Designing a nanobody against a Flavobacteriaceae lipocalin-like protein

The binder covered a patch of strands, loops and a short helical stretch on a lipocalin-like protein from Flavobacteriaceae. Aromatic and aliphatic side chains lay there alongside polar and charged ones.

Target sequence: MLITAQEKECFDIKNGKFKYLDSQSNEFIVKRIDSIQVDSCTTVNFVYHSKIHWKSECEYEMTVFKVNDSLYNQILGNVFEFKIMSIENNKIKLKTKTVNKKREMEYIMNILD

Starting nanobody: QVQLQESGGGLVQAGGSLRLSCAASGNLEQILFMGWYRQAPGKEREFVASIVWFGRTRYADSVKGRFTISRDNAKNTVYLQMNSLKPEDTAVYYCAVLALDEDGGPLFSLYWGQGTQVTVSS

Predicted complex (target, then binder):
């Protein structure tokens, strides 16, 4: 009997390695461990650290608390909200908005491991 | 959509001066950082200078005392005055803006201009 692979669920991606592109196609490598997420740009030396707070099974809040260079200090304290819409074929579809709720957007984060 | 337009590059003799400008246009909700990076052939893109919204500036060690960054907030425009130019300053200069993304990105976007060539001859 052939058992087909089951798609991942929200708890399966609380930790891991991912990547995404910003609107300008800059690649960011994401590492998430124990409610800490590290986003690293591959275009320039830009790295930031965020605390993850899970609001529900598939919804979390991300607060930026550390940067690798004081050049980027103005991003500290930014808060983003995320809802995981689907996880299929190693792609996480996310819905996000800023704290100001001016825009809701969807984007893809790819699972690397 | 956010766009950056650099201008002011060109060919100059060592010891000369150029002024670069970068105008940001489009739907930038909040600009967090504006600055300049440069890339010479076969090298990594490197930081040159930045100015944050509150006017604080920072320079790479290699350009301190020679380059001055300034801004016109009414026009969302940043200027880089480059004095005492050296052949080592030859590169494509890219304007960079870090902003909250209102055009389809999830978080912060690092916006780039198309680049402007600066060539310093000996």

All structures and outcomes here were computed, and none was measured. Numbering is sequential along each chain. Each variant was made from the current lead, initially the starting nanobody, and compared with it.

The complex of the F33->E, P106->V variant was predicted to be less tight than the starting one. In CDR1, E33 hydrogen-bonded to target Y72, while binder Y37 lost its bond to that residue. In CDR3, V106 kept proline's contact with target Y20 but exchanged target Y107 for D22. A charge beside hydrophobic surface may have been costly, though the mutations were not separated.

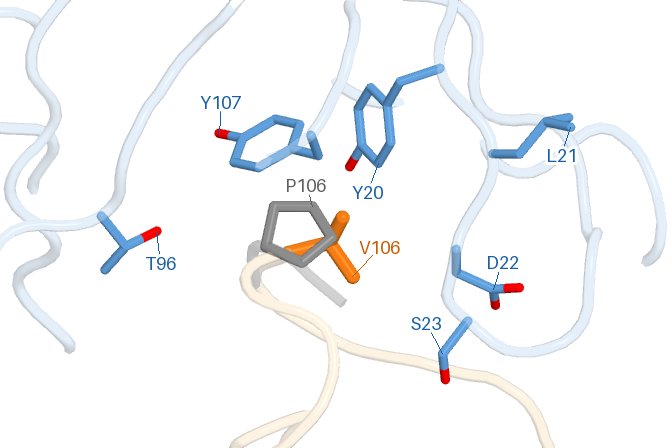
P106->V near target Y20, D22 and Y107, with the old side chain gray, the new one orange and target residues blue. Each close-up shows one of several predicted models, with close polar atoms joined by dashes; the text follows the consensus of the predictions, so the two can differ.

The CDR3 variant F108->Y, L110->V was expected to bind more tightly and became the current lead. Y108 stayed among target Y48, I75 and F80, reached F46, and added a hydrogen bond to N78. V110 kept the backbone bonds to target D22 and N26 and now nestled against N26 and V44. In CDR1, I31 gained a backbone bond to target Q74, and L32 reached F46 and Y72. Tyrosine plausibly suited a hydrophobic site with a polar rim, but either mutation could have contributed.

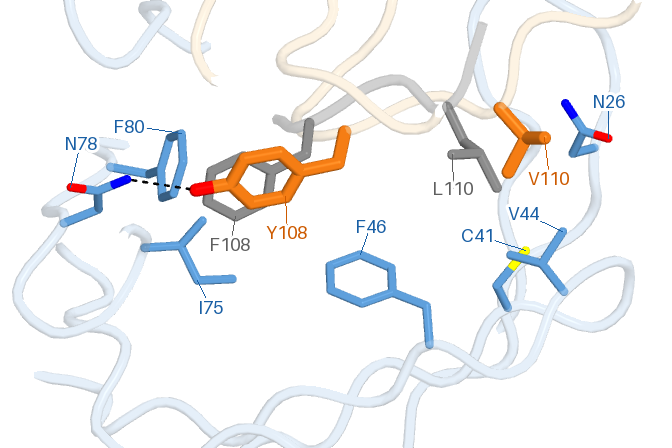
F108->Y and L110->V among target N26, V44, F46, I75, N78 and F80.

With L98->F and P106->I in CDR3, modelled binding was far weaker. F98 met target F46 and Y72 as leucine had, but I106 left target Y20 and Y107 for F80, T96 and T98. The contacts newly gained by binder I31 and L32 vanished, suggesting that added bulk had shifted the fit.

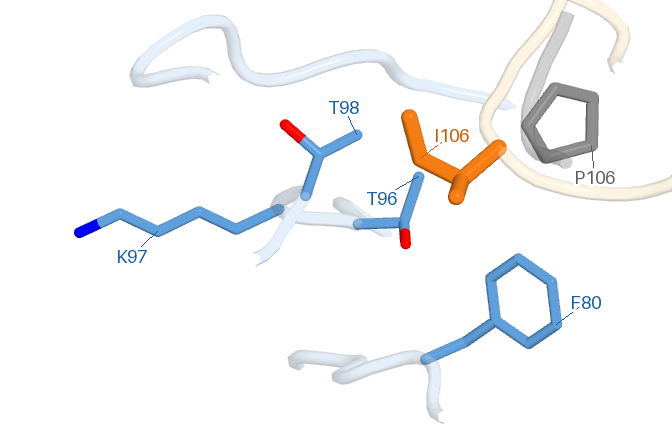
P106->I near target F80, T96 and T98, with the old binder laid onto the new pose.

According to the prediction, V52->D with L100->E left the binder about as good at holding the target, so the lead stayed. In CDR2, D52 lay against target L71 as valine had. In CDR3, E100 gave up leucine's packing on target F80 and V99 and only grazed N78. That packing was apparently dispensable.

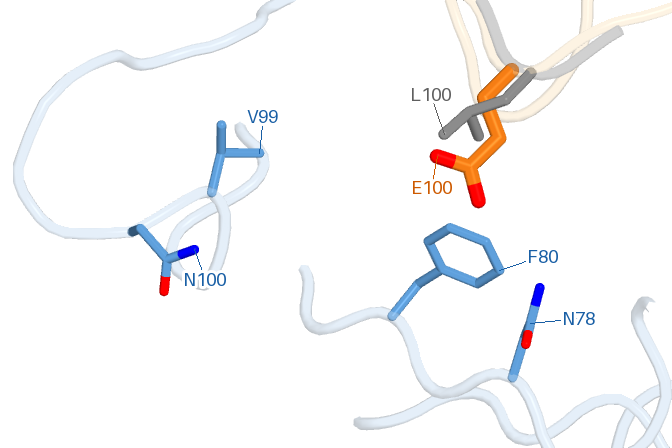
L100->E near target N78, F80 and V99.

The R58->T, E102->D complex was computed to be less tight. In CDR2, R58 had formed a salt bridge with target D69 and rested on L71; the short, neutral threonine lost the bridge and scarcely reached L71. In CDR3, D102 replaced glancing contacts with a backbone bond to target R103. The missing charge pair was the likelier cost.

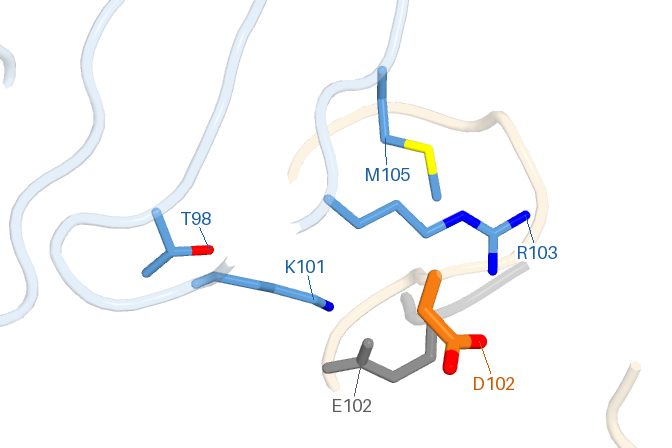
E102->D near target T98, R103 and M105.

The L100->E, P106->S variant was predicted to bind about as tightly as the current lead and was not kept. This time E100 traded its hydrophobic contacts for a salt bridge with target K101. S106 touched target Y20 and D22 and made a backbone bond to target Y107. New polar contacts thus brought no net gain.

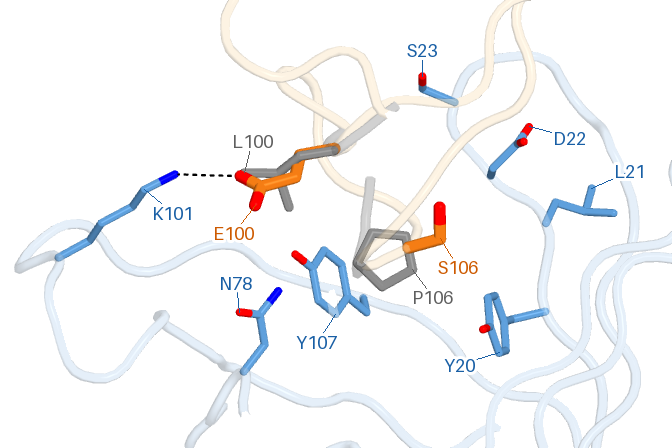
P106->S and L100->E with target Y20, D22, K101 and Y107.

Combining V52->L with V110->N gave far weaker modelled binding. L52 still leaned on target L71. N110 kept its backbone bonds and V44 contact and added a hydrogen bond to target T43, but stopped packing against N26. Partly burying an amide may have cost more than the bond repaid, though the larger L52 could also have mattered.

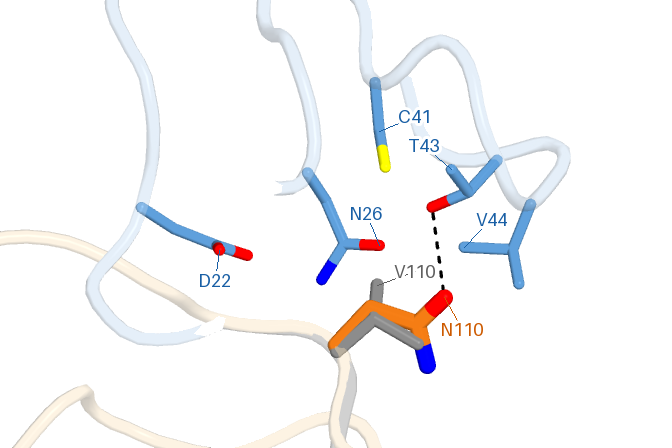
V110->N beside target D22, N26, T43 and V44.

In the prediction, Q30->N with G105->S made the binder worse at holding the target. In CDR1, Q30 had hydrogen-bonded to target N78, whereas asparagine, one carbon shorter, found no steady partner. Neighboring I31, L32 and F33 also lost contacts. In CDR3, S105 only brushed the target, like glycine, so the loosened CDR1 seemed the likelier cause.

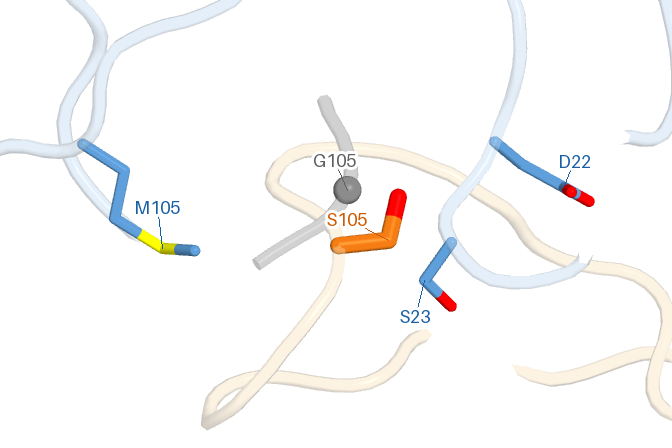
G105->S near target D22, S23 and M105.

The complex carrying R56->N and S109->Y was predicted to be less tight. In CDR2, N56 stayed on target L71 but lacked arginine's hydrogen bond to S70. In CDR3, Y109 lay across target D22 and S23 without serine's bond to S23. Either lost bond might explain the decline.

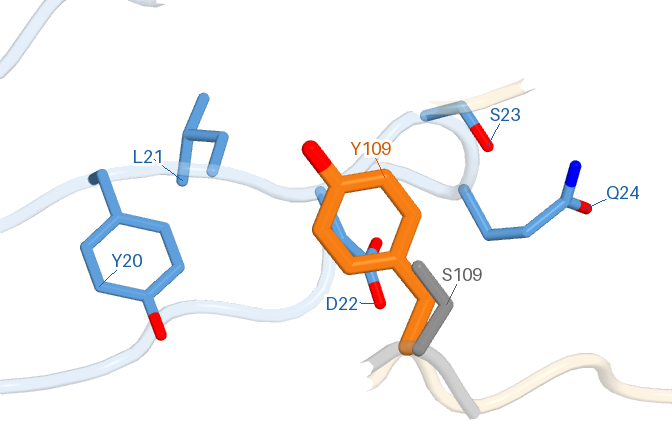
S109->Y beside target D22, S23 and Q24.

The I31->L, Y108->I variant was expected to bind far less tightly. L31 lost the backbone bond to target Q74. I108 still met target F46, Y48 and I75, but lost both F80 and the bond to N78. A short aliphatic side chain probably could not span the site as tyrosine did.

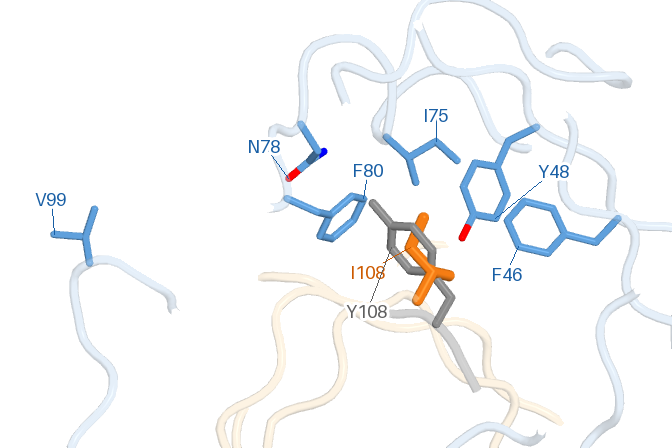
Y108->I among target F46, Y48, I75, N78 and F80.

With R58->Y and P106->S, computed binding was weaker. Y58 kept the contact with target L71 but could not form a salt bridge to D69. S106 touched target Y20 and D22 and lost target Y107. Since P106->S had been tolerated alongside L100->E, suspicion again fell on removing the arginine.

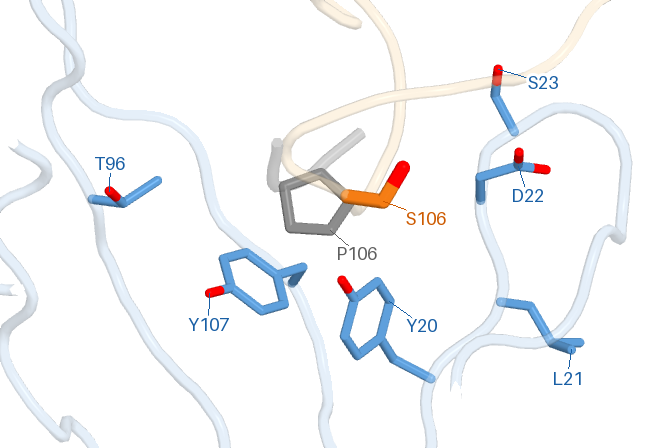
P106->S near target Y20, D22 and Y107.

According to the prediction, G104->D with G105->N in CDR3 made little difference to the binder's hold, and the lead was retained. D104 remained peripheral. N105 went from glycine's faint contacts to resting on target D22 and S23, with hydrogen bonds to S23, while binder P106 left target Y20. This edge seemed to accept polar side chains without rewarding them.

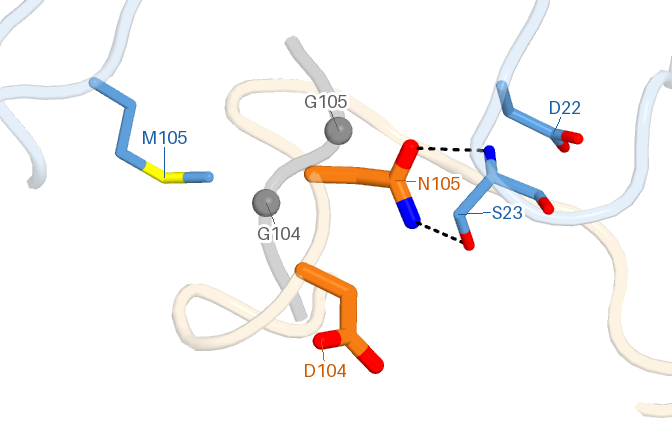
G105->N and G104->D near target D22, S23 and M105.

The complex with Y108->L and Y111->L in CDR3 was predicted to be far less tight. Y108 had occupied the aromatic site and Y111 had rested on target Q24. The variant could not be placed reliably, so its contacts were unknown, although the outcome echoed the earlier loss of Y108.

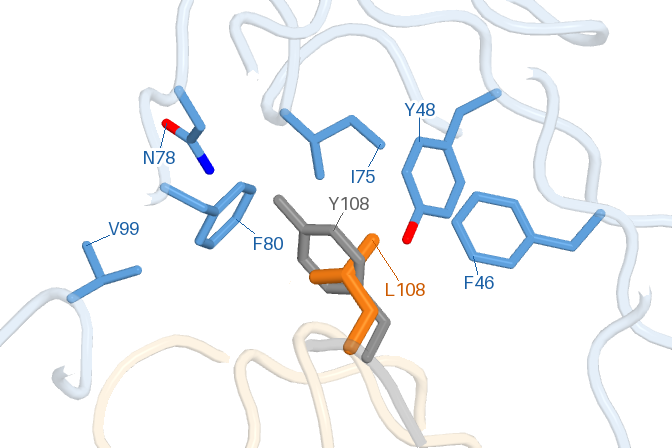
Y108->L with target F46, Y48, I75, N78 and F80.

The L107->A, Y108->V variant was expected to bind far less tightly. In CDR3, A107 kept leucine's contact with target F80 but lost F82. V108 retained only target F46 and I75, and binder I31 and L32 lost contacts too. Shrinking both side chains probably left the hydrophobic surface underfilled.

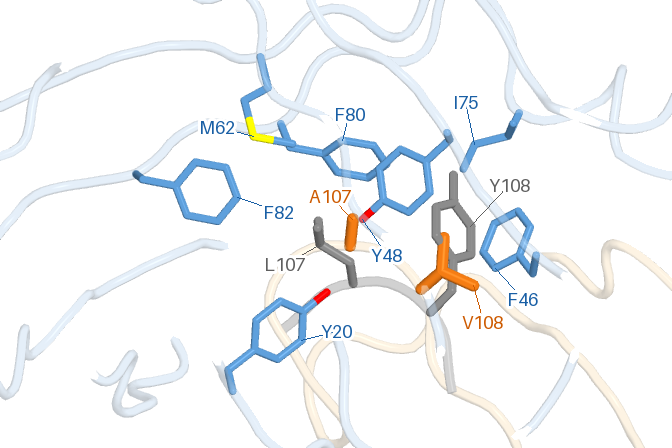
Y108->V and L107->A among target F46, Y48, I75, F80 and F82.

With L98->Y and D103->E in CDR3, modelled binding was far weaker. Y98 added target V44 to leucine's F46 and Y72, while position 103 hardly touched the target before or after. Binder I31 and L32 lost the same contacts as with F98, suggesting that a ring here crowded out CDR1.

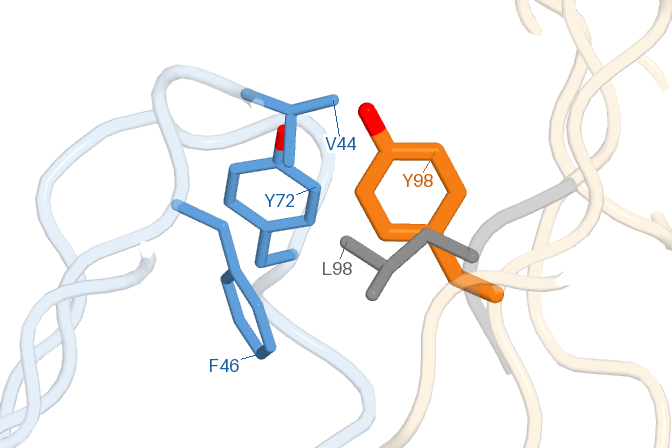
L98->Y against target V44, F46 and Y72.

According to the prediction, W53->S with E102->T made the binder better at holding the target, and this variant became the current lead. Neither tryptophan nor serine at CDR2 position 53 had a steady target contact, and T102 lost glutamate's slight contacts with target T98, R103 and M105. The contacts did not explain the gain.

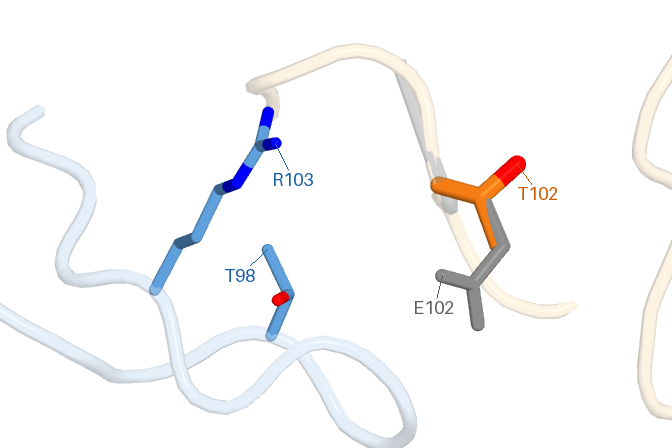
E102->T near target T98 and R103.

The M34->R, V52->D complex was computed to be about as tight as the current lead's, so neither mutation was kept. CDR1 position 34 had no steady target contact with either side chain. D52 again took over valine's contact with target L71, while binder R56 lost its own.

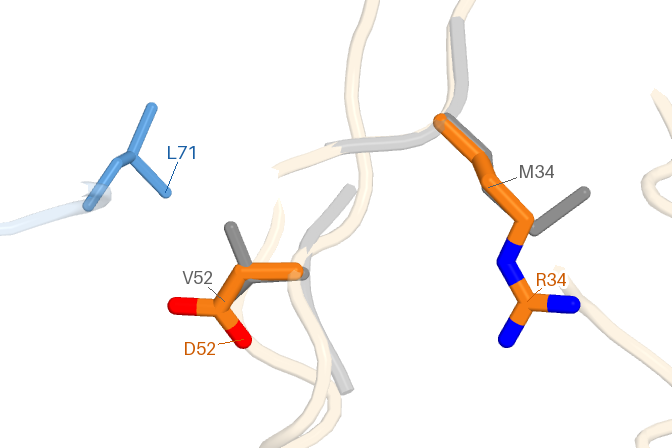
V52->D and M34->R, shown with target L71.

The best design overall carried W53->S, E102->T, F108->Y and L110->V. It was predicted to bind better than the start, with a confidently modelled interface.

Final nanobody: QVQLQESGGGLVQAGGSLRLSCAASGNLEQILFMGWYRQAPGKEREFVASIVSFGRTRYADSVKGRFTISRDNAKNTVYLQMNSLKPEDTAVYYCAVLALDTDGGPLYSVYWGQGTQVTVSS

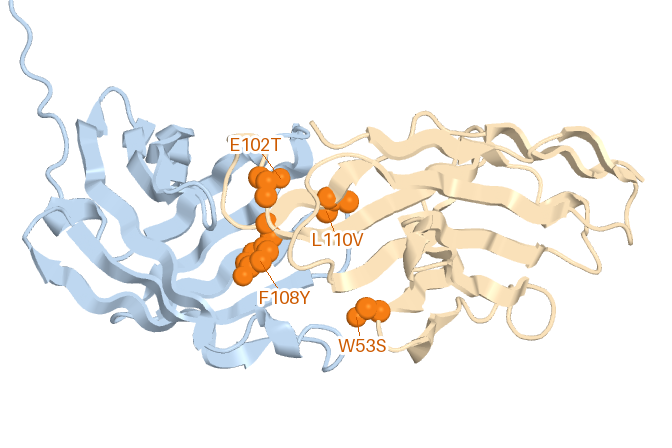
The whole final complex, with the target pale blue, the binder pale orange and side chains that differ from the start as orange spheres.

Because mutations came in pairs, the lessons for single positions remained inferences. The predictions favored a CDR3 that filled the target's hydrophobic surface: tyrosine at 108 among F46, Y48, I75 and F80, bonded to N78; leucine at 107 on F80 and F82; and a compact valine at 110 against V44, its backbone bonded to D22 and N26. Leucine at 98 was favored beside target F46 and Y72, apparently leaving room for binder I31 and L32.

Around that core, the predictions favored binder R58 paired with target D69 and, more tentatively, the hydrogen bonding of Q30, R56 and S109. Binder positions 52 and 100 tolerated acidic side chains, and 104 and 105 tolerated polar ones. The changes to avoid, on this computed evidence, were aliphatic replacements at 108, aromatic rings at 98, loss of the positive charge at 58 and, less certainly, an amide at 110.